The target is a tissue inhibitor of metalloproteinase from Cyanobacteriota.

Target sequence: MKKMLLSAASLLAIFQATAAYACSCIPSNPQQSFESAQAVFAGRVIDVIQPNPDSEVQVRFEVSRIWKGQKRPQIVVMTSSSSASCGYSFQAGEQYLVYASRQKSQLETGLCSGTKPLSMAEQDLAVLGEGETPRPGR

Starting nanobody, numbered sequentially along its chain: DVQLQESGGGLVQAGGSLRLSCAASGSISSFFAVGWWRQAPGKEREFVARILNADDITLADSVKGRFTISIDSAENTLALQMNRLKPEDTAVYYCFAFRNTVYWGQGTQVTVSS

Here is the predicted structure of the unmutated complex.
Amino acid sequence: MKKMLLSAASLLAIFQATAAYACSCIPSNPQQSFESAQAVFAGRVIDVIQPNPDSEVQVRFEVSRIWKGQKRPQIVVMTSSSSASCGYSFQAGEQYLVYASRQKSQLETGLCSGTKPLSMAEQDLAVLGEGETPRPGR
Amino acid sequence: DVQLQESGGGLVQAGGSLRLSCAASGSISSFFAVGWWRQAPGKEREFVARILNADDITLADSVKGRFTISIDSAENTLALQMNRLKPEDTAVYYCFAFRNTVYWGQGTQVTVSS
Repeated sequence: MKKMLLSAASLLAIFQATAAYACSCIPSNPQQSFESAQAVFAGRVIDVIQPNPDSEVQVRFEVSRIWKGQKRPQIVVMTSSSSASCGYSFQAGEQYLVYASRQKSQLETGLCSGTKPLSMAEQDLAVLGEGETPRPGR
Repeated sequence: DVQLQESGGGLVQAGGSLRLSCAASGSISSFFAVGWWRQAPGKEREFVARILNADDITLADSVKGRFTISIDSAENTLALQMNRLKPEDTAVYYCFAFRNTVYWGQGTQVTVSS
């Protein structure tokens, strides 16, 4: 008596695991943002510099108003390179209200810092008030 | 849910004084920030003075030396003492308070005649 051929059709269910990662923080209110920051200022982005894809982003601001920190006409702030690591995406020429904290010797900001376009900062500005202009020449 | 009510506005001659008060429906000391903004006809709303954490006071340059801001804990009010008033101080004065969001009063008219 001749052989039975067992044909096993294995249905391979391809389970596609989608890796989702996102910045996970509670957005700050103006009080929390101000209290956590070592520098609070309004400024226009002069340039955005990232030497390579793995580097932090360096953002240089022309400062118009200051509420906390050194009264400099330009301030440099670092941010992470991606929103997944809570980096803030700045646009050159645009104006922002910036809340920055000191990490070692440099200022840093991100999505959880309360930093926002200046046009969206009405509540913050009501609380902060007029601010000070930076000192001339530096 | 938070209500602010200004009082003490009115007509005064140049060089005169007025005291504005702002009553809050909650404890005035519970707000992170309290203060005053003003708006003259046809102009943008202008910062006047504020207090952060009940002790960090800032005044606009245009009112420094003439205006004083304070909290009266016993009366639970925010006050603005306005001295040596000028016609340029003519505006509607708005109290504000911040806790999670900004609350505004309805405003009180100050008119300084020359």

All structures and outcomes described here come from computation, not from experiment.

The first step combines A33W, R50Y and N53Y. Binder R50, in CDR2, hydrogen-bonds to the backbone of target V127 and L128, while A33 and N53 only graze target V127 and E35, respectively. The takeaway for this trio is that predicted binding deteriorates sharply. No reliable bound structure emerges. Tyrosine may be unable to replace arginine's hydrogen bonds, or tryptophan may crowd the interface, but the effects cannot be separated.

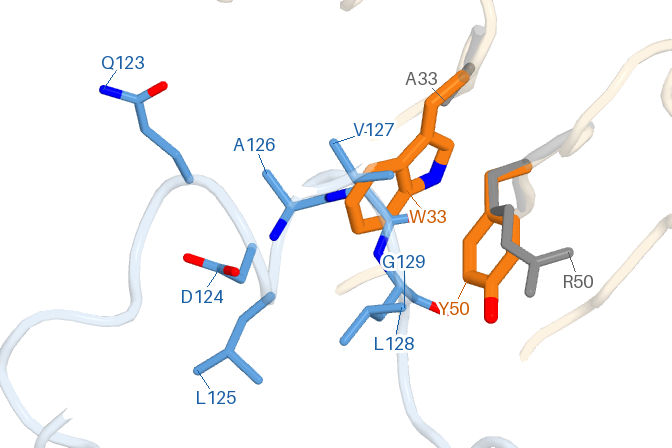
A33W and R50Y laid onto the template's pose near target V127 and L128, with old side chains gray, new ones orange and target residues blue. Only one of the repeated predictions is pictured each time, with dashes for its possible hydrogen bonds; the discussion ignores those that don't recur across predictions.

The next step makes F32L, N53D and V102I in the template, the best design so far, which is still the starting nanobody. Binder F32, in CDR1, rests against target Q31, E35 and V127; N53 brushes target E35, and V102, in CDR3, meets target Q123. By the model's reckoning, this variant is a much weaker binder than the template. Its position on the target is uncertain. Losing the aromatic ring and placing a negative charge near target E35 are both plausible costs.

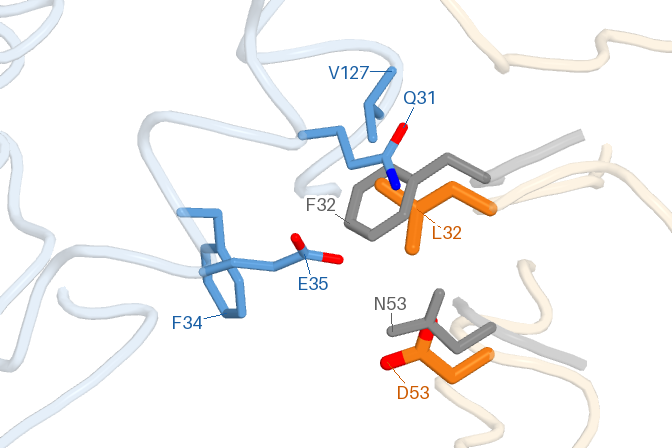
F32L and N53D beside target Q31, F34, E35 and V127.

F98M replaces a CDR3 ring that lies across target N29, P30, Q31 and V127. With this mutation, modelled binding to the target drops. The new contacts cannot be assigned, but flexible methionine probably bridges these two stretches of the target less well than a flat, rigid ring.

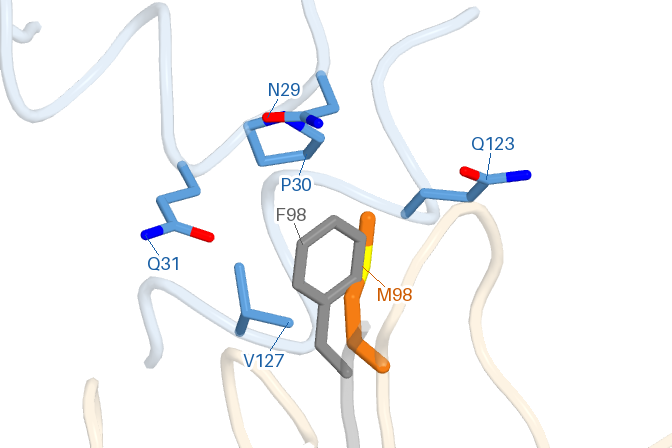
F98M among target N29, P30, Q31, Q123 and V127.

F98M is then combined with T101P and V102K. Alongside the contacts of binder F98, T101 lightly touches target Q123 and V102 sits against it. As a variant of the template, this combination is predicted to be a far weaker binder. It has no dependable placement. Since it fares worse than F98M alone, the proline may distort CDR3, or the lysine may bring charge to a site that suits a hydrocarbon.

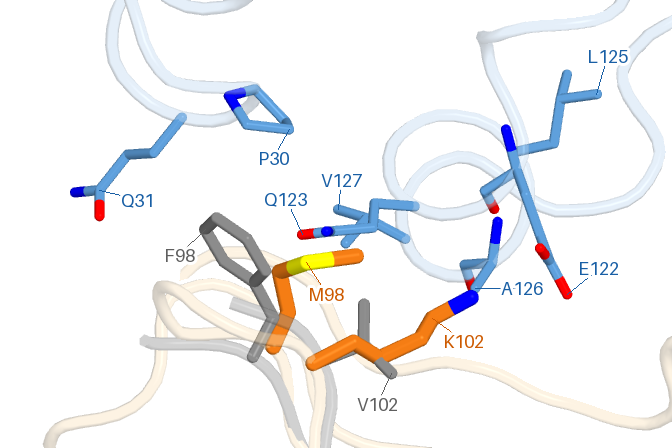
F98M and V102K laid onto the template's pose near target P30, Q31, Q123 and V127.

N53L puts a hydrophobic side chain in place of a CDR2 amide that only skims target E35. Put simply, the nanobody is expected to stick less tightly. No clear complex is obtained, and so slight a contact does not explain the loss. Asparagine may suit the loop's shape or its exposure to water.

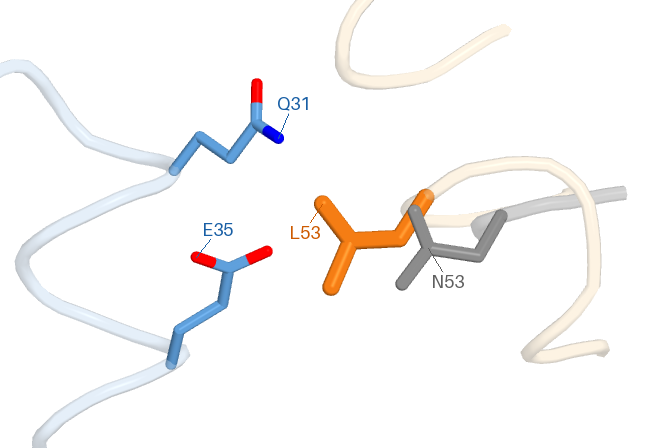
N53L near target Q31 and E35.

The following step pairs F32Y with N100Y. Binder F32 covers target Q31, E35 and V127, whereas N100, in CDR3, just reaches target N29 and Q123. The upshot for this pair is that computed binding deteriorates greatly. The binding geometry is unresolved. The added hydroxyl at position 32 may lack a partner, or a ring at position 100 may be too bulky.

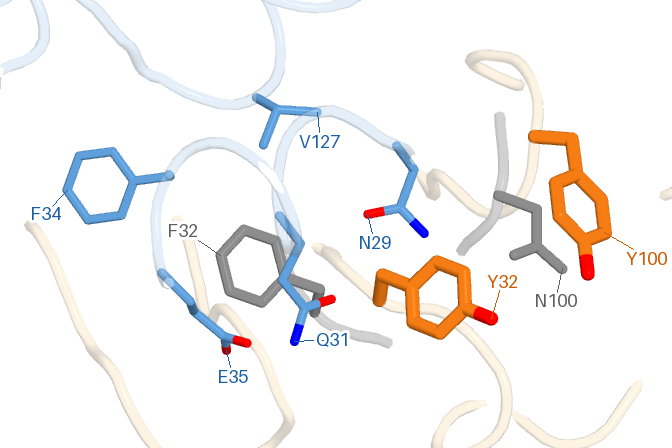
F32Y and N100Y with target N29, Q31, F34, E35 and V127.

L52F, F98N and T101V come next. Binder L52, in CDR2, leans on target F34, F98 spans the patch around target P30 and V127, and T101 grazes target Q123. The model rates this variant a far weaker binder than the template and cannot place it with confidence. A small polar amide at position 98 probably gives up useful packing, although the other two mutations may contribute.

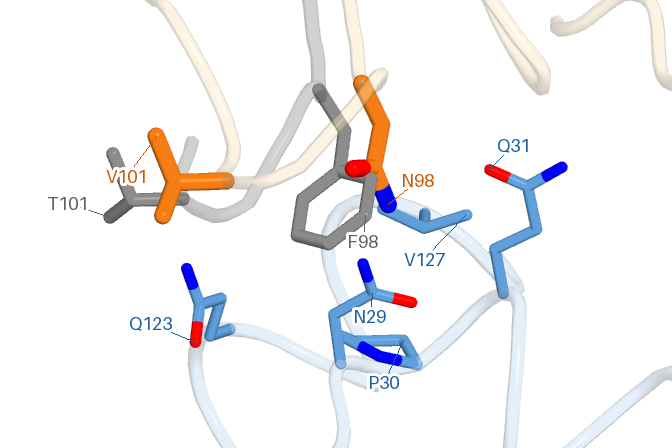
F98N and T101V near target N29, P30, Q31, Q123 and V127.

V102L lengthens the binder side chain that rests on target Q123. On making this change, predicted binding rises, and the variant becomes the template. L102 lightly touches target Q123, A126 and V127. Leucine's longer reach may fit this helical surface better, though such faint contacts explain the gain only in part.

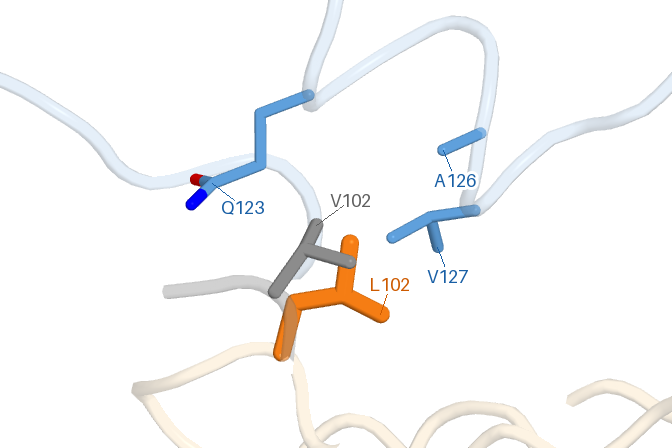
V102L beside target Q123, A126 and V127.

A33F, F96R and N100L are made together on the template carrying L102. Here binder F96, in CDR3, presses against target V127, A33 brushes the same residue, and N100 brushes target N29. This variant of the template is computed to be a much weaker binder. No trustworthy structure results. Burying arginine's charge against a valine would be costly, and phenylalanine may not fit at position 33, but neither is tested alone.

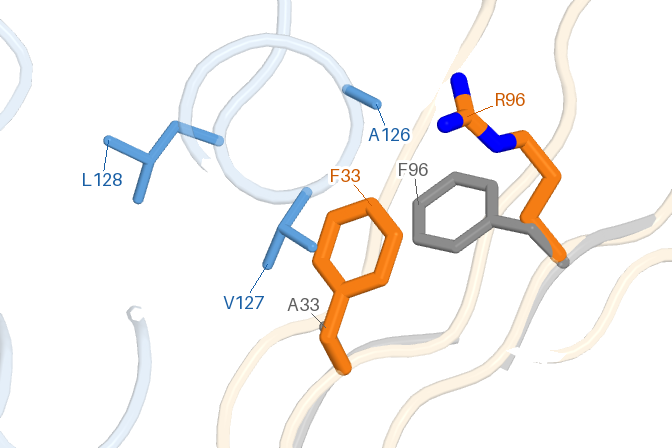
F96R and A33F laid onto the template's pose near target A126, V127 and L128.

F32S, F96L and F98E exchange three binder rings that converge on target V127. F32 also contacts target Q31, F34 and E35, and F98 also contacts target P30 and Q123. In plain terms, the nanobody is predicted to hold on far less tightly. Its contacts cannot be read reliably, but the mutations likely dismantle the hydrophobic cover over target V127.

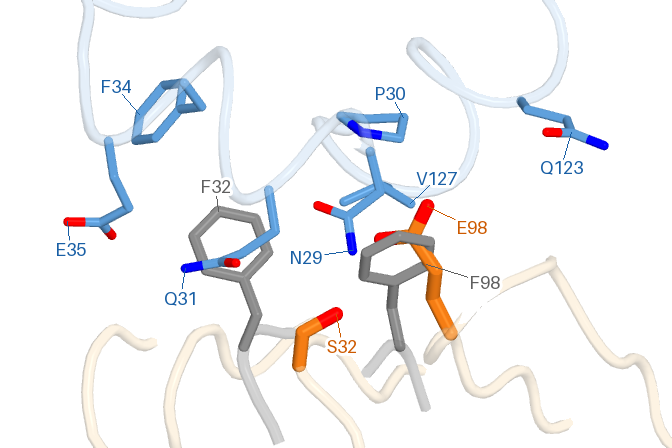
F98E and F32S among target P30, Q31, F34, E35, Q123 and V127.

Another step joins F32T and F96Y. Both original rings touch target V127, with binder F32 extending to target Q31, F34 and E35. The takeaway here is a steep decline in predicted binding. The variant has no well-defined bound position. Threonine may cover too little surface, or tyrosine's hydroxyl may be poorly accommodated at a nonpolar contact.

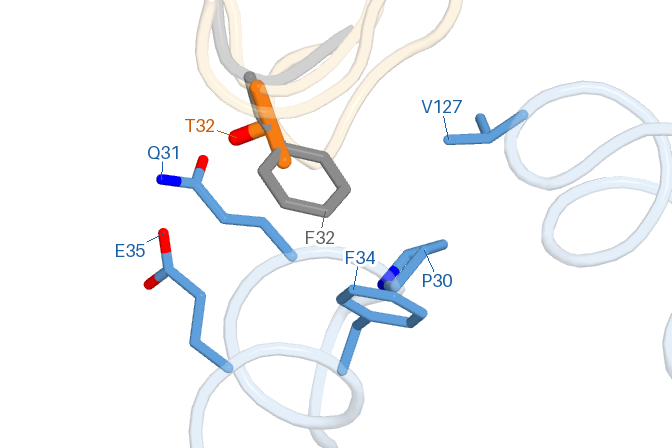
F32T laid onto the template's pose near target P30, Q31, F34, E35 and V127.

A33N alters a CDR1 residue whose only contact is a slight one with target V127. As the model judges it, the variant is a far weaker binder than the template. No convincing complex is found, and the old contact hardly accounts for so large an effect. Together with the variants carrying tryptophan or phenylalanine here, it suggests that position 33 has little room to spare.

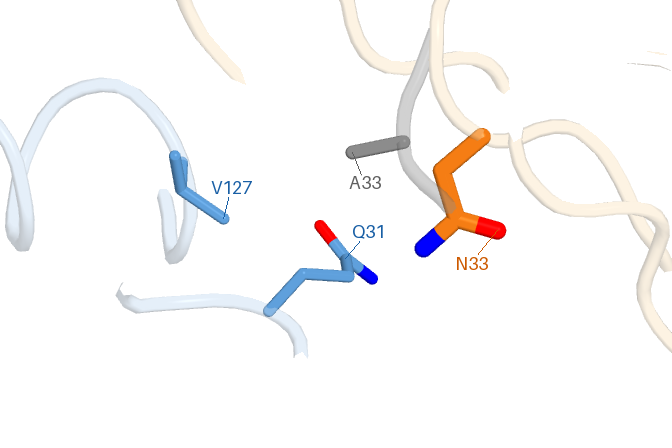
A33N near target Q31 and V127.

F98L substitutes a branched aliphatic group for the ring lying against target P30, Q123 and V127. With leucine in place, modelled binding drops steeply. The new interface is uncertain. Because methionine also falls short, hydrophobicity alone seems insufficient at position 98, and the breadth of an aromatic ring probably matters.

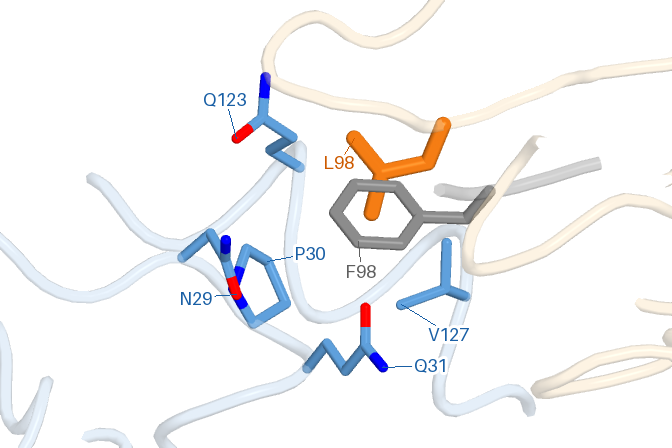
F98L among target N29, P30, Q31, Q123 and V127.

T58G, in CDR2, and R99Q, in CDR3, change two binder residues with no persistent target contact. As a variant of the template, the pair is predicted to be a stronger binder, and both mutations are carried forward. Q99 now hydrogen-bonds to target Q31, while G58 still makes no lasting contact. Glutamine can both donate and accept hydrogen bonds, making it a plausible source of the gain, but an indirect effect of the glycine cannot be excluded.

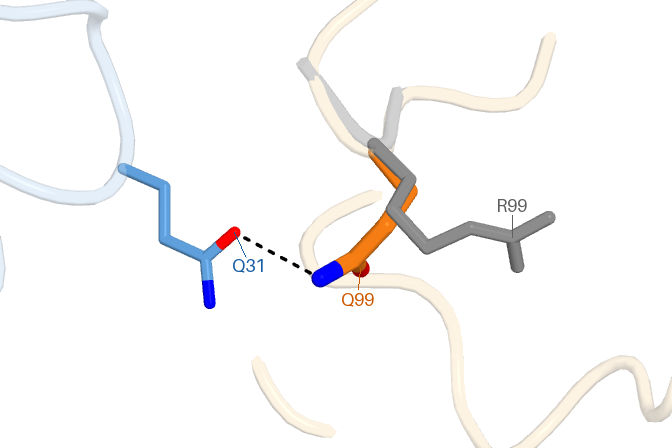
R99Q beside target Q31.

F32W, F98Y and N100G are then introduced together. In the current template, binder F32 contacts target Q31, F34 and V127, F98 contacts target N29, P30, Q123 and V127, and N100 hydrogen-bonds to target N29. Put simply, the nanobody is expected to stick more tightly, and all three mutations are kept. W32 retains the old ring's partners, extends to target P30 and E35, and hydrogen-bonds to that glutamate. Y98 narrows its packing to target P30 and V127, and G100 gives up the bond to target N29. Tryptophan's larger surface and ring NH may outweigh these losses, though no mutation is isolated.

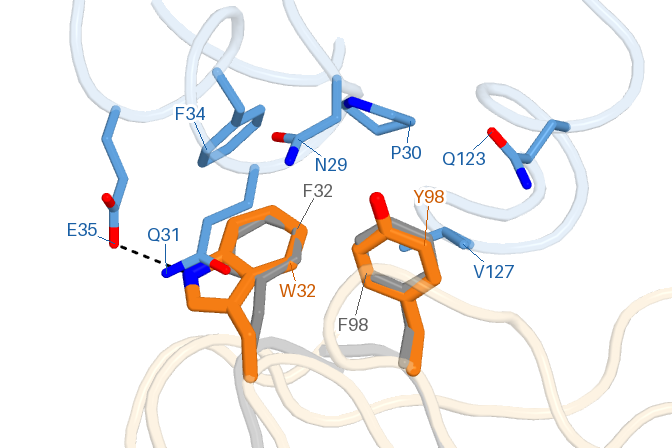
F32W and F98Y with target N29, P30, Q31, F34, E35, Q123 and V127.

The best design overall carries F32W, T58G, F98Y, R99Q, N100G and V102L. It is predicted to bind far better than the starting nanobody, with a confidently modelled interface.

Final sequence: DVQLQESGGGLVQAGGSLRLSCAASGSISSFWAVGWWRQAPGKEREFVARILNADDIGLADSVKGRFTISIDSAENTLALQMNRLKPEDTAVYYCFAYQGTLYWGQGTQVTVSS

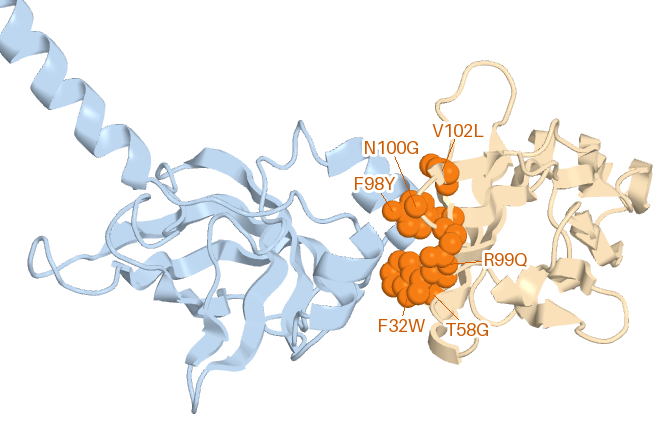
The whole final complex, with the target pale blue, the binder pale orange and the side chains that differ from the start as orange spheres.

For this target, the predictions favor aromatic side chains at binder positions 32, 96 and 98, gathered around target V127 and the neighboring helical patch of P30, Q31 and F34. Hydrogen bonds complement that cluster, from binder W32 to target E35 and from binder Q99 to target Q31. Leucine is preferred to valine at position 102, the only gain traced to a single mutation.

The favored design also keeps binder W37 and R50, which hydrogen-bond to the backbone of target A126 and L128, respectively, along with binder L52 against target F34 and binder F47 against target G129 and E130. Binder D61 makes a backbone hydrogen bond to target E130 despite their like charges. None of these binder positions is varied on its own.

The predictions argue most directly against methionine or leucine at binder position 98, asparagine at 33 and leucine at 53. With less certainty, since the mutations come in groups, they also disfavor smaller side chains at 32, bulky ones at 33 or 100, and new charges around target V127.